Q: The target is a bacterial glutaredoxin family protein: MTDKPYTKLTVYSSTWCGDCRVAKKFLEEHGVDYELIEIDKDPAAAELLEAKTGKRGIPYFVLDDERWVRAYIPKQGFDREGMAELLGVEDS

The starting binder is a nanobody: QVQLQESGGGLVQPGGSLRLSCAASGDISKFRVDGWYRQSPGKQRELVATIDSDGSTYHVYSVKGRFTISRENAKNAWYLQMNSLKPEDTGVYYCHAVDFYYRESWGQGTQVTVSS

Folding the sequences together gives this model.
Amino acid sequence: MTDKPYTKLTVYSSTWCGDCRVAKKFLEEHGVDYELIEIDKDPAAAELLEAKTGKRGIPYFVLDDERWVRAYIPKQGFDREGMAELLGVEDS
Amino acid sequence: QVQLQESGGGLVQPGGSLRLSCAASGDISKFRVDGWYRQSPGKQRELVATIDSDGSTYHVYSVKGRFTISRENAKNAWYLQMNSLKPEDTGVYYCHAVDFYYRESWGQGTQVTVSS
Repeated sequence: MTDKPYTKLTVYSSTWCGDCRVAKKFLEEHGVDYELIEIDKDPAAAELLEAKTGKRGIPYFVLDDERWVRAYIPKQGFDREGMAELLGVEDS
Repeated sequence: QVQLQESGGGLVQPGGSLRLSCAASGDISKFRVDGWYRQSPGKQRELVATIDSDGSTYHVYSVKGRFTISRENAKNAWYLQMNSLKPEDTGVYYCHAVDFYYRESWGQGTQVTVSS
């Protein structure tokens, strides 16, 4: 099988977040495994997100616990094409 | 800072209905999402329903088909119509909003009690 560009994906989300639900559906449809963090249920995670990114914008993707990638385009929502490219999956 | 105030809570028998209202002190068109949470005794506060700025709605499974979120931008308010109420719906209901800068606003809560 081909190597993917990462080993572990963590998704910062919140239950109120429609864009995050779109992101999760996208990941599941492409068979991408991920660990989910819901920041409305985890105040320490919300603080870490803000410390790393400067705000609490979501969805946010973290590759291999070190590469923090904004998974949304401000005022547009989930960055489907950008994340497909990042994760090495085919966007349809 | 926009302030949120809930109303419409109360005591109701199983199978009954209530309509919760959230009044905002400012222009709610600045919110990307408006919502309702609830907290039952001994549990974490949990999402109930949302309505996004484009009018799209989401309801958690346990209330889908019984509760309906709606919004009136002209009145700076949103609502939760609660039908077919069950004892499990008992709790404090909070309105919640998130703006386009991901800043959150919360109401103070209104008690809903469903018992015979």

Where do they meet?

A: The target offers loop residues Ser14 to Trp16, Lys55 to Ile58, Tyr72 and Lys75, and helical residues Asp19, Arg21, Asp40 and Lys41. Numbering runs sequentially along each chain, without an antibody scheme. All structures and effects here are computed, not measured.

Q: The first step puts valine in place of the binder's Tyr58, in CDR2. Does affinity rise or fall?

A: Predicted affinity falls sharply. Tyr58 lies against the target's Arg21, and with valine no reliable complex emerges. A short, branched side chain probably cannot replace a ring's broad contact with arginine.

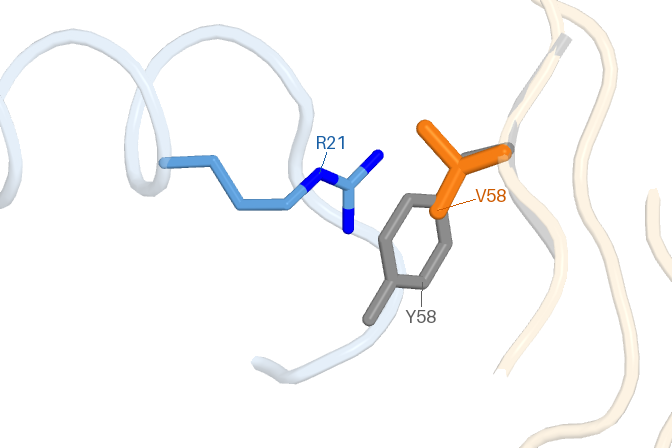
Valine in place of Tyr58 near Arg21, overlaid on the parent pose, with old side chains gray, new ones orange and target residues blue. In every panel, a dashed line is a polar contact in that particular model; a bond that most other predictions lack is treated as absent in the text.

Q: Are asparagine in place of Thr50 and threonine in place of Asp52, both in CDR2, likely to hurt?

A: Yes, badly, in the prediction. Thr50 touches the target's Trp16, while Asp52 has no steady partner. The variant's placement is uncertain, and neither edit can be singled out.

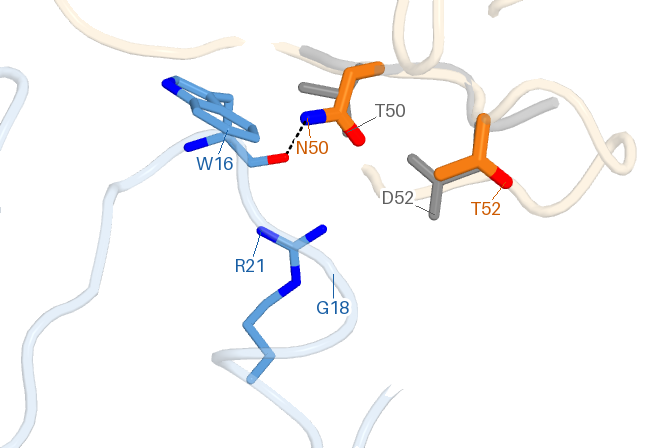
Asparagine in place of Thr50 and threonine in place of Asp52, with target Trp16, Gly18 and Arg21.

Q: What do tryptophan in place of Thr50 and glycine in place of Tyr58 do?

A: They greatly loosen the modelled interaction, leaving no dependable pose. Tryptophan may crowd the target's Trp16, and glycine offers its Arg21 no side chain.

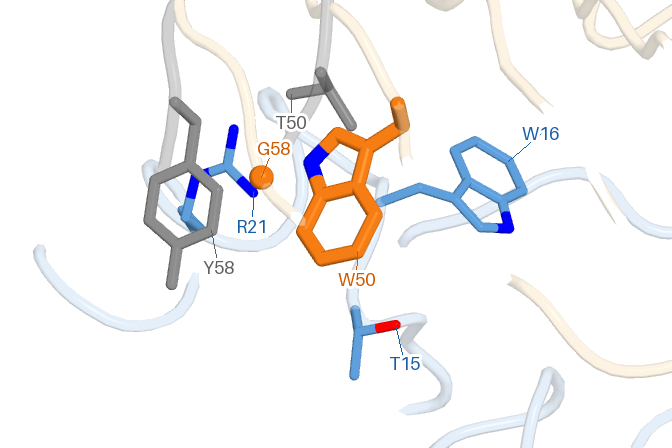
Tryptophan in place of Thr50 and glycine in place of Tyr58, with target Thr15, Trp16 and Arg21.

Q: Take asparagine in place of both Arg32, in CDR1, and Thr50. Better binder or worse?

A: A far worse predicted binder, with no settled position. The edits replace a salt bridge partner of the target's Asp19 and a neighbor of its Trp16, and this step cannot separate their effects.

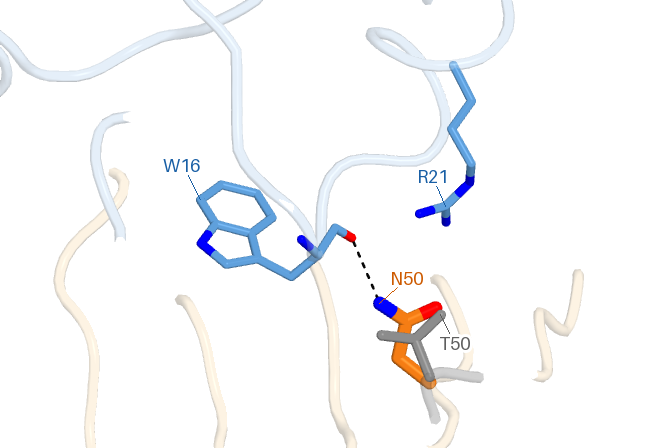
Asparagine in place of Thr50, with target Trp16 and Arg21.

Q: Do aspartate in place of Tyr58 and glutamine in place of Tyr102, in CDR3, help or harm?

A: They harm predicted binding severely. Tyr102 nestles among the target's Trp16, Arg56, Gly57, Ile58 and Tyr72, and hydrogen bonds to the Ile58 backbone. Aspartate could in principle pair with the target's Arg21, but with both rings gone, no convincing complex forms.

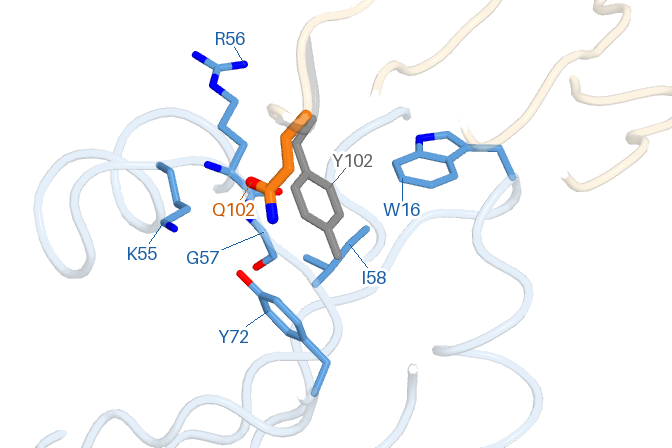
Glutamine in place of Tyr102, overlaid on the parent pose, with target Trp16, Arg56, Ile58 and Tyr72.

Q: With only asparagine in place of Arg32, is affinity gained or lost?

A: Gained, by prediction, and this variant becomes the parent sequence. The salt bridge to the target's Asp19 disappears and Asn32 finds no steady partner, but the binder's Phe100 now rests against the target's Lys75. Perhaps the shorter side chain lets CDR3 settle differently. The result also points to Asn50 as the trouble in the earlier pairing.

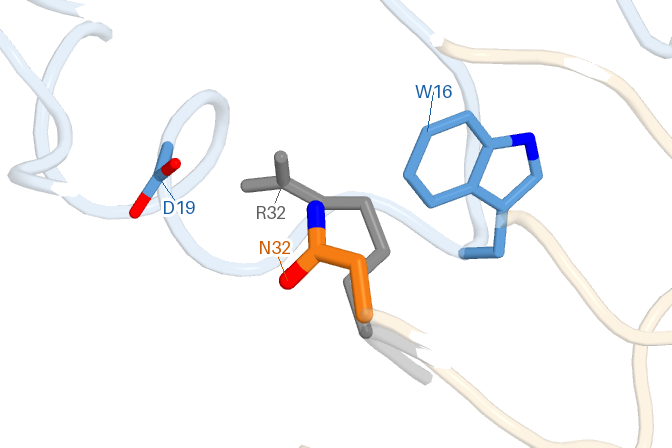
Asparagine in place of Arg32, with target Trp16 and Asp19.

Q: Would alanine in place of Asp52, with glutamine in place of Tyr102, hurt?

A: Yes, the prediction is far worse, with no trustworthy pose. Asp52 only grazes the target's Gly18, so losing Tyr102's extensive packing is the likelier cause, though it isn't isolated.

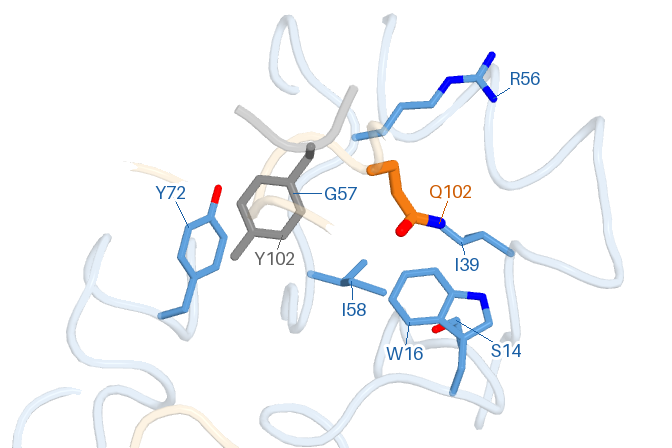
Glutamine in place of Tyr102, with target Trp16, Arg56, Ile58 and Tyr72.

Q: What does arginine in place of Tyr102 do?

A: It loosens the predicted interaction drastically, and the binder has no clear seat. This edit stands alone, so Tyr102 itself matters. A flexible, positive side chain seems a poor substitute for a ring between the target's Trp16 and Arg56.

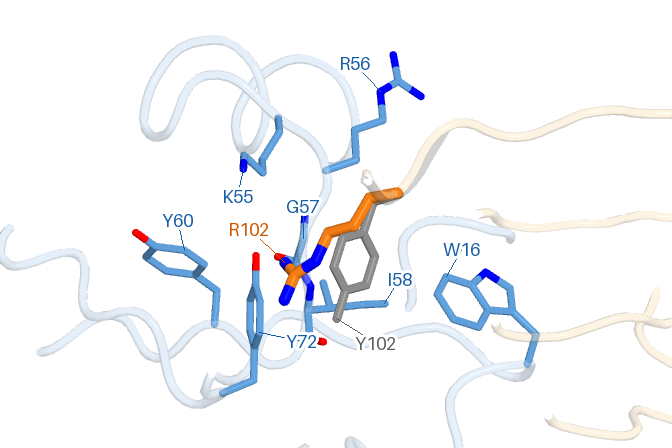
Arginine in place of Tyr102, overlaid on the parent pose, with target Trp16, Arg56, Ile58 and Tyr72.

Q: How does valine in place of Tyr58 fare now that the parent sequence carries Asn32?

A: It is again a much worse predicted binder, without a credible pose. Asn32 apparently cannot make up for losing the ring against the target's Arg21.

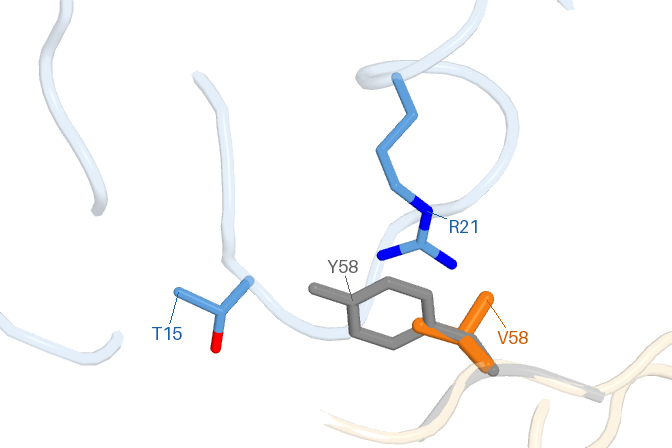
Valine in place of Tyr58, overlaid on the parent pose, with target Thr15 and Arg21.

Q: Do proline in place of Val98 and phenylalanine in place of Tyr102, both in CDR3, help or harm?

A: They do great harm to modelled binding, leaving the placement unresolved. Val98 touches the target's Trp16, and proline may distort the loop. Phenylalanine keeps the ring but lacks the hydroxyl, the likely link to the target's Ile58 backbone. Either could be responsible.

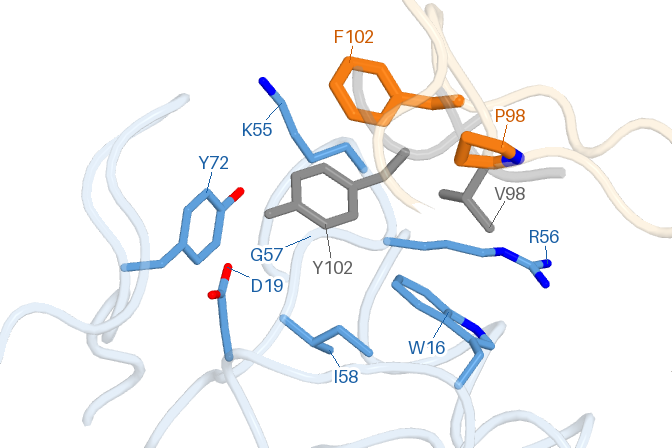
Proline in place of Val98 and phenylalanine in place of Tyr102, overlaid on the parent pose, with target Trp16 and Ile58.

Q: What happens to affinity with aspartate in place of Phe100 and glutamine in place of Tyr102?

A: It is predicted to drop steeply, and no firm pose remains. Aspartate might pair with the target's Lys75, where Phe100 rests, but any such benefit fails to offset removing two aromatic side chains.

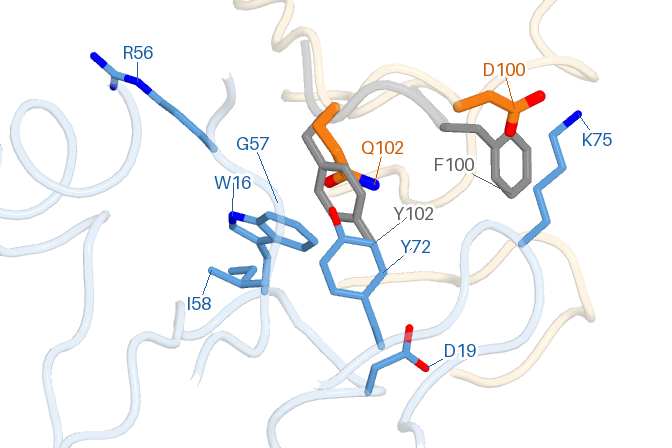
Aspartate in place of Phe100 and glutamine in place of Tyr102, overlaid on the parent pose, with target Trp16, Ile58 and Lys75.

Q: Are lysine in place of Thr50 and asparagine in place of Asp52 likely to hurt?

A: Yes, heavily, with no reliable complex predicted. Lysine brings length and charge beside the target's Trp16, not far from its positive Arg21. Every replacement for Thr50 so far is larger, suggesting limited room, though each comes with another edit.

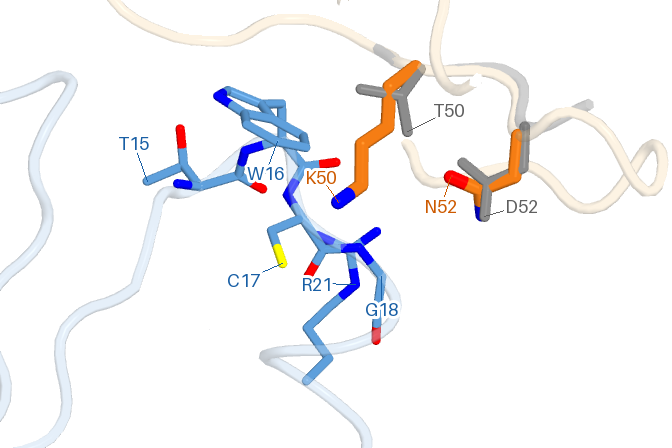
Lysine in place of Thr50 and asparagine in place of Asp52, overlaid on the parent pose, with target Trp16, Gly18 and Arg21.

Q: What does leucine in place of Tyr58 do?

A: It loosens the computed interaction greatly, and the pose becomes uncertain. Leucine reaches further than valine, yet greasy bulk seems insufficient. The target's Arg21 probably prefers an aromatic face, which can attract its positive charge.

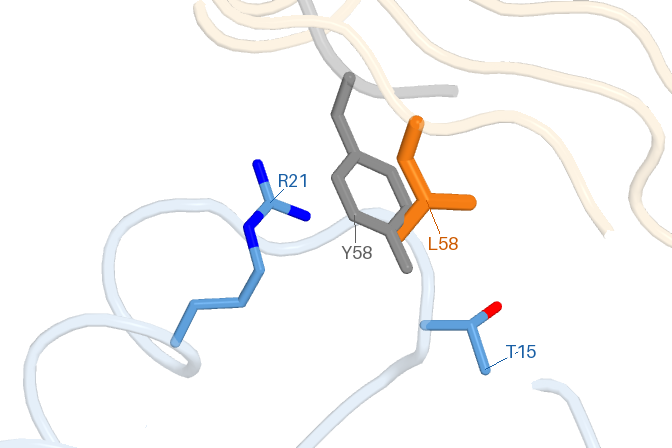
Leucine in place of Tyr58, with target Thr15 and Arg21.

Q: Take threonine in place of Ser56, in CDR2, and aspartate in place of Tyr101, in CDR3. Better or worse?

A: A better predicted binder, and both edits enter the parent sequence. Neither original residue holds a steady target contact, nor does Thr56. Asp101 forms a salt bridge with the target's Lys55, a plausible but unproven source of the gain.

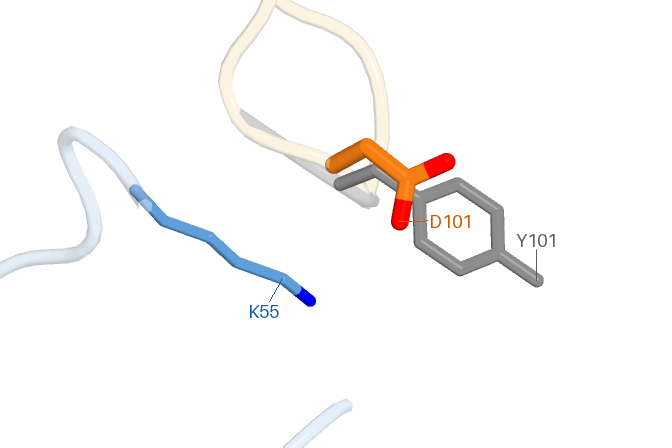
Aspartate in place of Tyr101, with target Lys55.

Q: Do lysine in place of Asn32 and threonine in place of Val33, both in CDR1, help or harm?

A: They help predicted binding, and both carry forward. Unlike Asn32, Lys32 lies along the target's Trp16 and forms a salt bridge with its Asp19, a dual role suited to a carbon chain with a charged tip. Thr33 keeps valine's contact with Trp16. The binder's Tyr37 gains packing against the target's Asp40, while Asp101 loses its bridge to Lys55. Neither edit can claim the credit alone.

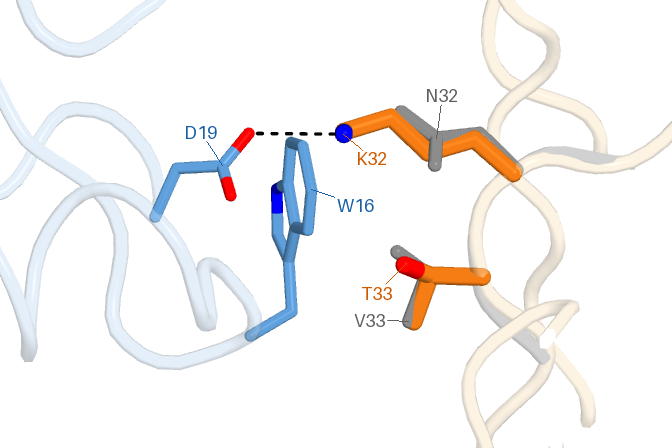
Lysine in place of Asn32 and threonine in place of Val33, with target Trp16 and Asp19.

Q: With threonine in place of Val98 and lysine in place of Glu104, both in CDR3, does affinity rise or fall?

A: Predicted affinity falls a long way, with no secure pose. Threonine puts a hydroxyl where Val98 meets the target's Trp16. Glu104 has no steady target contact, but reversing its charge could disturb the loop or repel the target's Arg56.

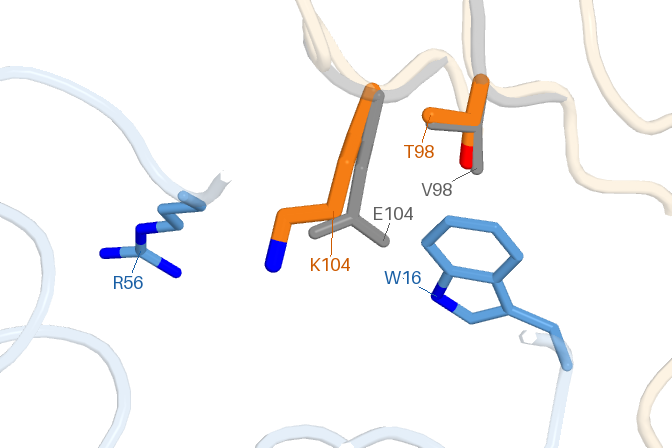
Threonine in place of Val98 and lysine in place of Glu104, overlaid on the parent pose, with target Trp16 and Arg56.

Q: Would arginine in place of Lys32 and leucine in place of Thr33 hurt?

A: Yes, predicted binding is far worse. Arg32 only brushes the target's Asp19, losing lysine's salt bridge and its contact with Trp16. Leu33 still touches Trp16. Arginine does bridge to Asp19 in the starting design, so the bulkier pair may simply fit poorly together.

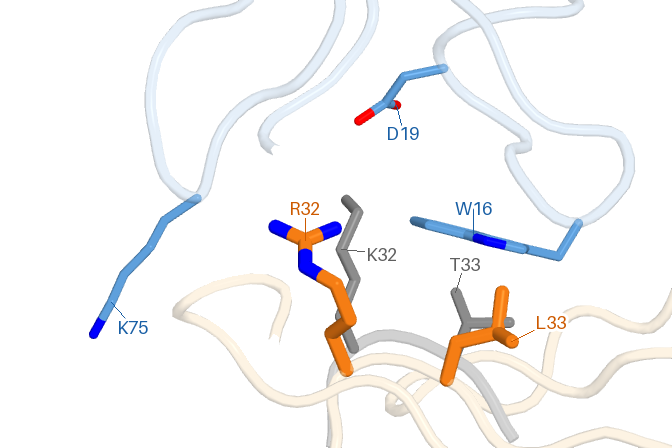
Arginine in place of Lys32 and leucine in place of Thr33, with target Trp16, Asp19 and Lys75.

Q: Which design comes out best overall?

A: The one carrying Lys32, Thr33, Thr56 and Asp101, predicted to bind far better than the start, with a confidently modelled interface: QVQLQESGGGLVQPGGSLRLSCAASGDISKFKTDGWYRQSPGKQRELVATIDSDGTTYHVYSVKGRFTISRENAKNAWYLQMNSLKPEDTGVYYCHAVDFDYRESWGQGTQVTVSS

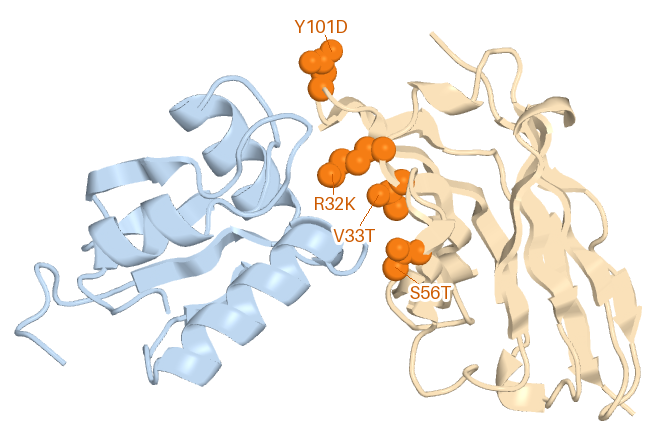
The final complex, with the target pale blue, the binder pale orange and the side chains that differ from the start as orange spheres.

Q: What does this target want from a binder?

A: The predictions favor surrounding its Trp16, here with the binder's Lys32, Thr33, Leu47, Thr50, His96, Val98 and Tyr102. Compact side chains appear to suit 33 and 50, and valine suits 98, though that evidence comes from paired edits. At 32, lysine reaches both Trp16 and the target's Asp19.

The clearest preferences are tyrosine at 58, against the target's Arg21, and at 102, against its Arg56 to Ile58 loop and Tyr72. Around the edge, Phe100 meets the target's Lys75, while framework residues Tyr37 and Gln44 hydrogen bond to its Asp40 and Lys41 backbone, respectively.

The predictions argue against replacing either of those key tyrosines, enlarging position 50, or judging by salt bridges alone, since designs here can improve while losing one.